An asparagine in a loop, flanked by hydrophobic side chains, marks this site on the target, a response regulator from Methanosarcinales. The binder is a nanobody, numbered sequentially rather than by an antibody scheme. All structures and outcomes here are computed, not measured.

Target: MKVLVIEDNPQNMKLIGYVLKKYGHEVIEASGGLEGVKKAINLQPELILMDIQLPDIDGLEATRRIRKTMLNIPIIAITSYAMAGDREKVIAAGCNGYFEKPINPLAIMKDIEKVIQGRKP

Starting nanobody: QVQLVESGGGLVQAGGSLRLSCAASGFTFSTAAFRWYRQAPGKEREWVAAIIWKGGKTYYADSVKGRFTISRDNAKNTVYLQMNSLKPEDTAVYYCNVNPREEGPFDLDYWGQGTQVTVSA

Co-folded model of the target and the binder:
């Protein structure tokens, strides 16, 4: 499955990318929000992992832009624990849910697989 | 089965008001996050407003701030969009969208069928 990872931290990108590839997924990388929106539209991933804190536009704005054309693709935010209220904001903007940093790769993959396998048309 | 049914659309002159309703069933209403989107003919879908399950926090697109109010009635399992000072550019099909949060840390979204709003000059 094609997974777009929008993450500006190279170590986080390597960790997430390694785990996704180990589970047999194709990884599309973007290091900023604008790049992420462009790749989402152009490459049509089946899942997006969205870091909310990005250097150019924030992940909330990126989510809103993607939702203009990609209505049903799961977008899962990756948020910092220190930002109170961020859970509500990411859901409001159109994310399907969130994971808090620091990332637990095994738990993330189990939750992703459950959501994707459990979705009904 | 998750069900969203929008109503309250219609034809109104510029400067007028409408109240849209989104009747919800098939999930726990009081813990769900609701959003309104709209799509004008020939245009991409646009995020309009959101109301969050906890605390009832509301969020608005800049284009509708001060004119539109999202609210909910937990007793009637209904979300409302009060639209005041309507403009011709508000003409669109308005869609209710929900994230029910019933299945773990994130969930997939569901959409209503839409209701037409037409604002004449």

That asparagine, target N96, faces the nanobody's CDR3. Each trial makes swaps in the current lead, the best nanobody so far.

## Trial 1: CDR3 polarity

Binder N99 and D109 hydrogen-bond to target N96, while binder R101 grazes target Y98. What follows from N99→L/R101→E/D109→N?

The modelled interface improves, and all three swaps stay. L99 packs against target I91 and N96, E101 forms a salt bridge with target R87, and N109 makes only glancing contact. Hydrophobic packing or charge pairing may help, but neither is isolated.

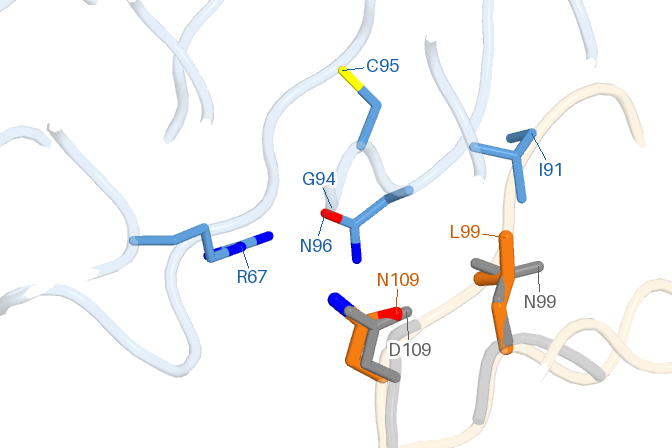
D109→N/N99→L, with old side chains gray, new ones orange, and target residues including I91 and N96 blue. Each close-up shows one of several predicted models, with close polar atoms joined by dashes; the text counts only contacts that most of the models share.

## Trial 2: Across the CDRs

Binder R35 hydrogen-bonds to the backbone of target I91 and C95, I52 contacts target E88, I91 and A92, and N109 grazes target R67, G94 and N96. How does R35→Y/I52→L/N109→L fare?

The calculation strongly disfavors it and finds no reliable binding pose. Losing the arginine's hydrogen bonds is one possible cause.

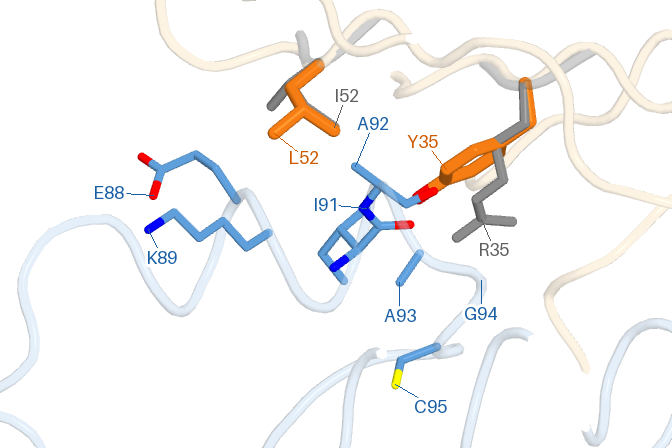
R35→Y/I52→L, overlaid on the lead's pose, near target I91, A92 and C95.

## Trial 3: Mid-CDR3

Binder P105 touches target F99 and D111, F106 lies against a target patch including I76, I112 and V115, and N109 skims target N96. What does P105→Y/F106→L/N109→D do?

The modelled interface deteriorates sharply, leaving the nanobody's placement uncertain. Disturbed hydrophobic packing is plausible, though no single swap can be blamed.

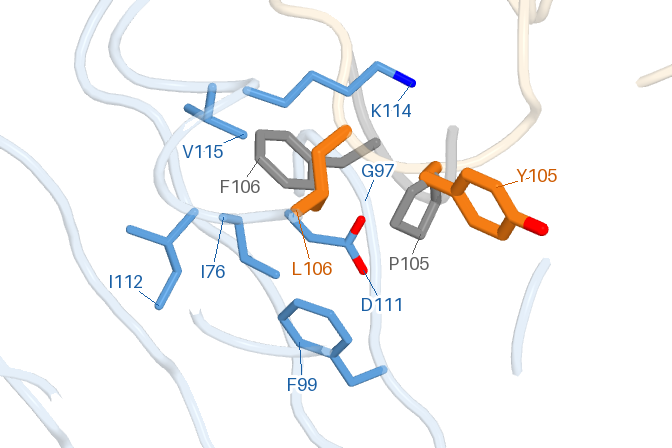
F106→L/P105→Y beside target I76, F99 and V115.

## Trial 4: Position 105

What about P105→F alone, where proline meets target F99 and D111?

It is heavily disfavored, and no dependable pose emerges. Proline restricts the backbone, so it may shape the loop; a large ring may also fit poorly.

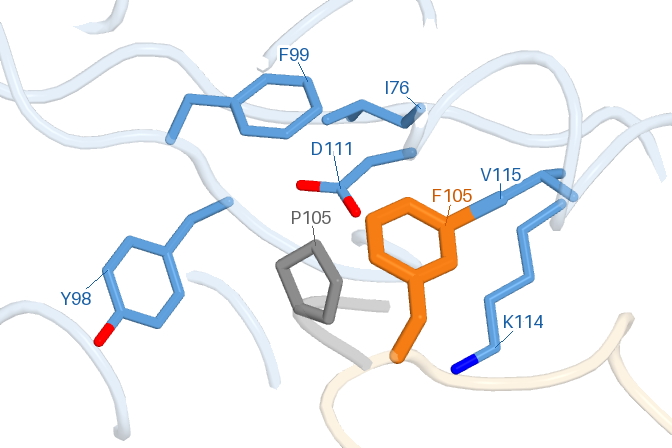
P105→F near target F99 and D111.

## Trial 5: Polar rings

Binder R35 bonds to the target backbone, Y59 rests on target K89 and A92, and F106 covers the hydrophobic patch. How is R35→Y/Y59→H/F106→H judged?

The calculation disfavors it by a wide margin and cannot place it reliably. Lost hydrogen bonds or lost hydrophobic contact could each contribute.

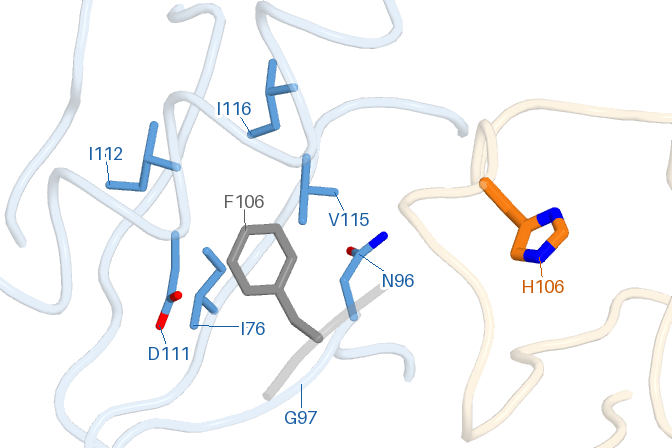
F106→H, overlaid on the lead's pose, near target I76, I112 and V115.

## Trial 6: Position 35

Besides bonding to target I91 and C95, binder R35 lies against target G94. What happens with R35→L?

The modelled interface deteriorates greatly, with no trustworthy pose. Leucine's side chain cannot donate hydrogen bonds to backbone carbonyls, which probably explains the loss.

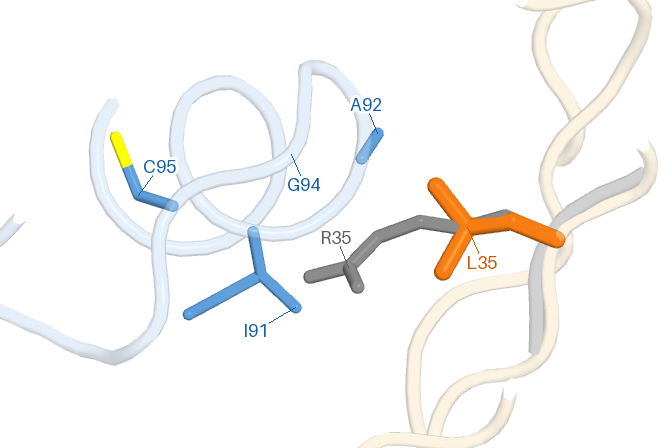
R35→L, overlaid on the lead's pose, near target I91, G94 and C95.

## Trial 7: Positions 57 and 105

Binder K57 has no lasting target contact, while P105 sits against target F99 and D111. Where does K57→R/P105→Y lead?

It is strongly disfavored, and its placement is unresolved. Given trial 4, replacing proline with an aromatic residue is the likelier cause.

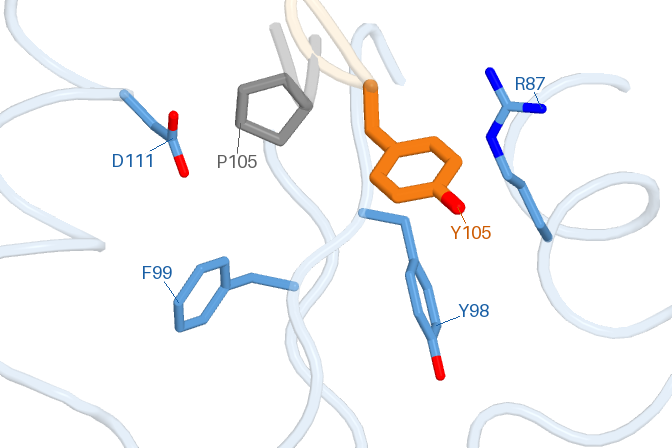
P105→Y near target Y98, F99 and D111.

## Trial 8: Positions 108 and 110

Binder L108 only brushes target P74 and N96, and binder Y110 makes no consistent contact. What comes of L108→F/Y110→F?

The pair is favored and enters the current lead. F108 packs against target P74 and R119, while F110 still lacks a steady partner. Binder F106 loses contact with target G97, F99 and D111. The larger surface at 108 may compensate, although the swaps are not separated.

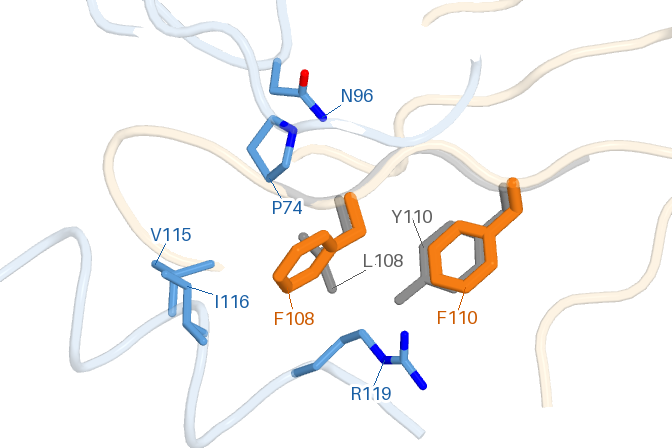
L108→F/Y110→F near target P74 and R119.

## Trial 9: CDR2 and position 109

Binder A50 touches target A92, K54 grazes target E88, and N109 lightly meets target G94, N96 and their surroundings. How does A50→L/K54→N/N109→Y turn out?

The modelled interface deteriorates markedly, and the pose shifts. L50 still touches target A92, Y109 hydrogen-bonds to the backbone of target G94, and binder W53 reaches target E88. However, binder R35 loses its packing against target G94, and binder E44 leaves target K68 and T69. Added bulk may displace the nanobody, outweighing the new bond.

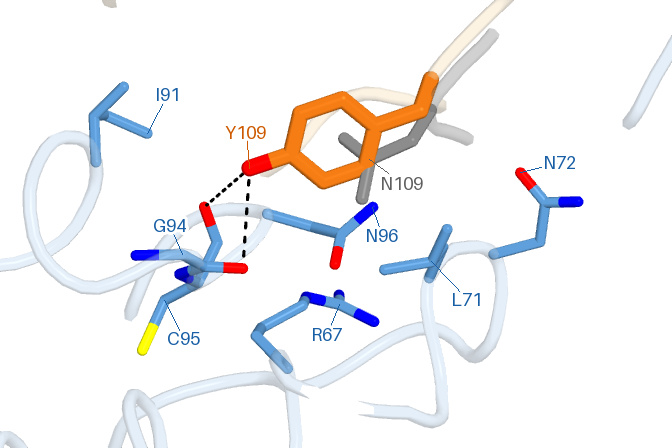
N109→Y near target G94 and N96.

## Trial 10: Position 107

Binder D107 hydrogen-bonds through its backbone to target N96. What is the effect of D107→F?

The calculation strongly disfavors it and settles on no clear pose. Backbone bonds alone do not explain this; aspartate may support the loop shape that presents them.

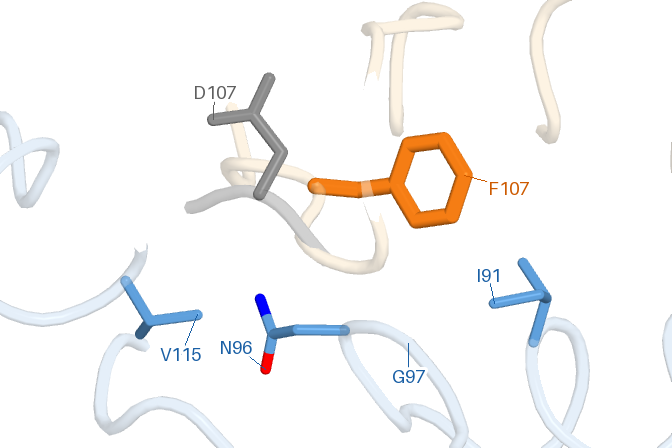
D107→F near target N96 and G97.

## Trial 11: Histidine at 106

Binder F106 now contacts target P74, I76, N96 and V115. How does F106→H do alone?

The modelled interface deteriorates steeply, with no credible placement. Histidine keeps a ring, but is probably too polar or small for this largely hydrophobic patch.

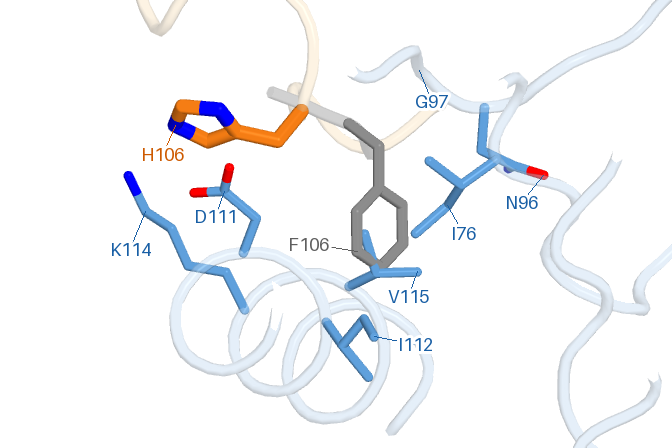
F106→H near target I76, N96 and V115.

## Trial 12: Glutamine at 106

What if F106→Q offers that same patch a flexible amide?

This is also heavily disfavored, leaving the pose uncertain. The result fits a preference for a broad nonpolar side chain here.

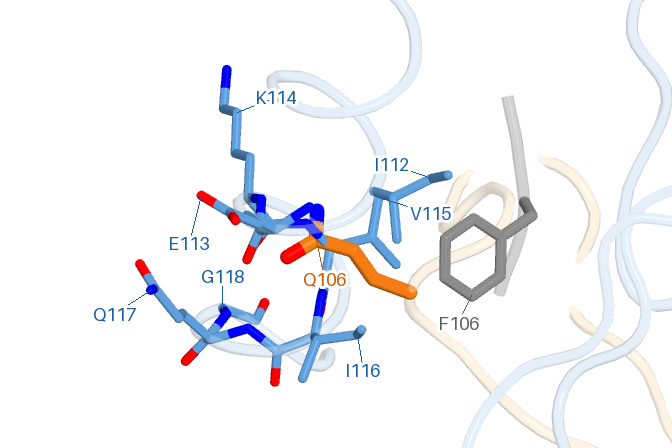
F106→Q, overlaid on the lead's pose, near target I112, V115 and I116.

## Trial 13: Position 53

Binder W53, in CDR2, has no stable target contact. What does W53→G change?

The modelled interface improves, and the swap is kept. G53 has no steady partner either, but in CDR3, E102 gains a backbone hydrogen bond to target R87, D107 forms a salt bridge with target R119, and F110 packs against that same arginine. The effect seems indirect, perhaps letting neighboring loops settle differently.

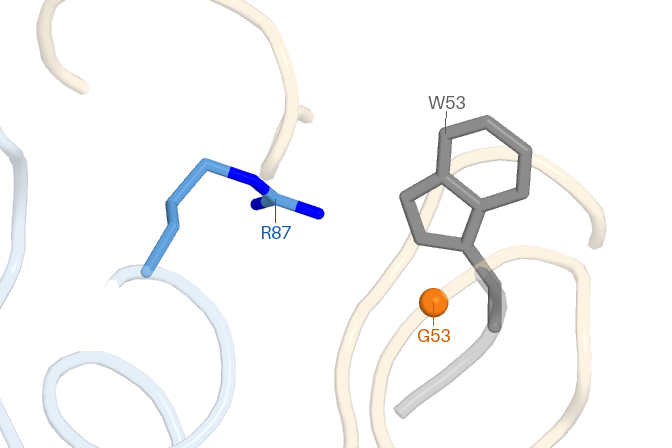
W53→G with target R87.

## Trial 14: Along CDR3

Binder P105 meets target F99 and D111, F108 contacts target P74, V115, I116 and R119, and N109 grazes target N96. What results from P105→Y/F108→L/N109→D?

The calculation disfavors it severely, giving no reliable pose. Every variant with an aromatic residue at 105 shares this outcome, making that swap the main suspect.

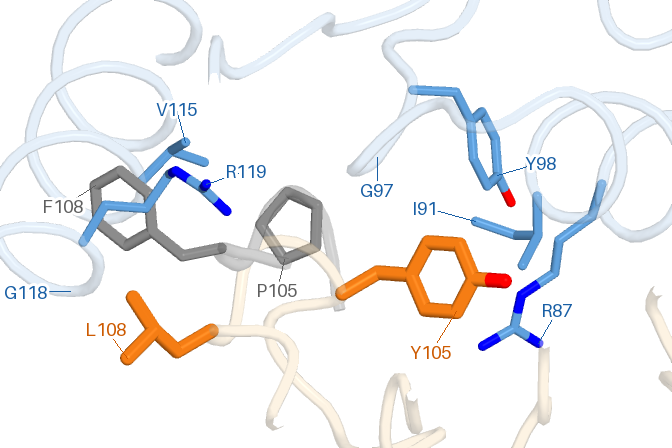
F108→L/P105→Y near target Y98, V115 and R119.

## Trial 15: Original CDR3 residues

Binder E101 now lacks a steady partner, while F108 and N109 sit as just described. How does E101→R/F108→L/N109→D compare?

The modelled interface deteriorates, so the current lead stands. R101 brushes target R119, L108 packs against target I116 and R119, and D109 regains its hydrogen bond to target N96. Binder P105 trades packing on target D111 for a backbone bond with target Y98, and binder W111 loses its bond to target L71. Repulsion between the arginines might contribute.

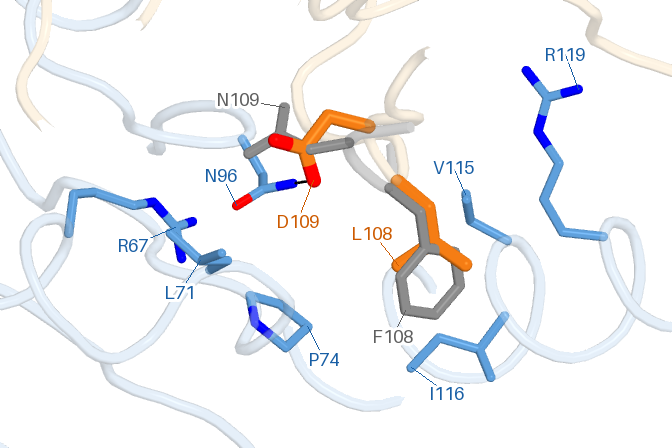
F108→L/N109→D near target N96, I116 and R119.

## Trial 16: Positions 100 and 106

Binder P100 rests against target R119, and F106 against the patch around target I76 and V115. What does P100→S/F106→D bring?

It is strongly disfavored, with no convincing pose. Placing a charge against hydrophobic residues is probably costly, and losing proline may loosen CDR3.

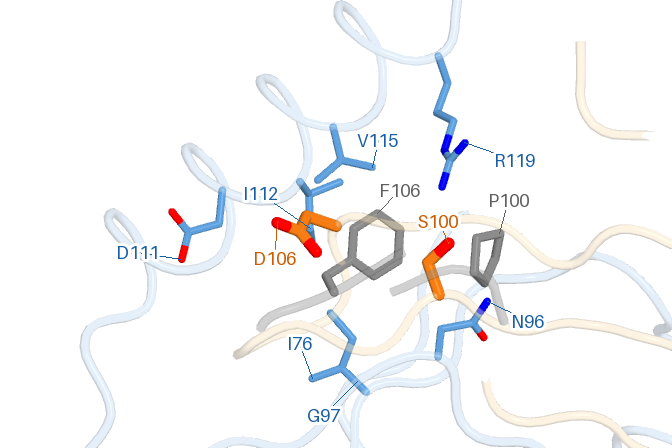
F106→D/P100→S, overlaid on the lead's pose, near target I76, V115 and R119.

## Trial 17: CDR2 and position 108

Binder I52 and Y59 lie on the target helix carrying E88 and A92, while F108 spans target P74, V115, I116 and R119. How does I52→L/Y59→F/F108→L fare?

It is favored by the calculation and becomes the current lead. L52 and F59 keep their predecessors' partners, L108 retains only target I116 and R119, and binder P105 leaves target D111. These contacts do not explain the gain, though a better fit against the helix is possible.

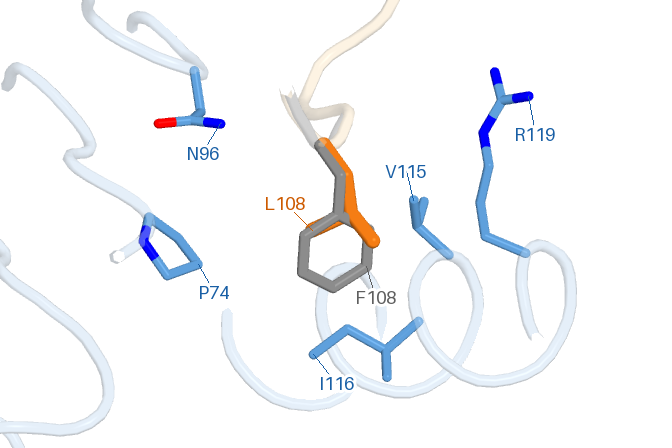
F108→L near target P74, I116 and R119.

## What the predictions favor

The best design comes from trial 17 and is strongly favored over the start, with a confidently predicted interface. It carries I52→L/W53→G/Y59→F/N99→L/R101→E/D109→N/Y110→F.

Final nanobody: QVQLVESGGGLVQAGGSLRLSCAASGFTFSTAAFRWYRQAPGKEREWVAAILGKGGKTFYADSVKGRFTISRDNAKNTVYLQMNSLKPEDTAVYYCNVLPEEEGPFDLNFWGQGTQVTVSA

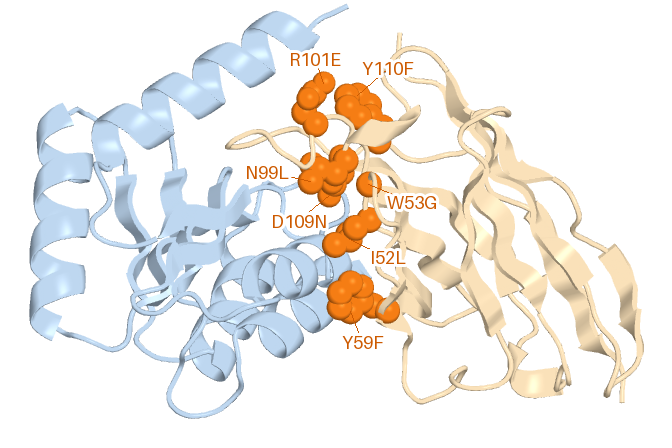
The final complex, with the target pale blue, the binder pale orange and side chains differing from the start as orange spheres.

The predictions favor a binder that combines hydrogen bonds around target N96 with nonpolar packing on either side. Binder R35 bonds to the backbone of target I91 and C95, while D107 engages target N96 and R119. The hydrophobic patch prefers phenylalanine at binder position 106, preceded by proline.

Binder A50, L52, F59 and L99 cover the target helix around I91 and A92, and binder P100, L108 and F110 meet target R119. Either leucine or phenylalanine at 108 appears in favored designs, and glycine is preferred to tryptophan at 53. Framework E44, R45, W47 and W111 contact the target stretch from R64 to N72, though no swap tests them.

The calculation argues against leucine at binder position 35, aromatic residues at 105, polar residues at 106 and phenylalanine at 107. Enlarging 50 and 109 together also looks unfavorable, although their separate effects are unknown.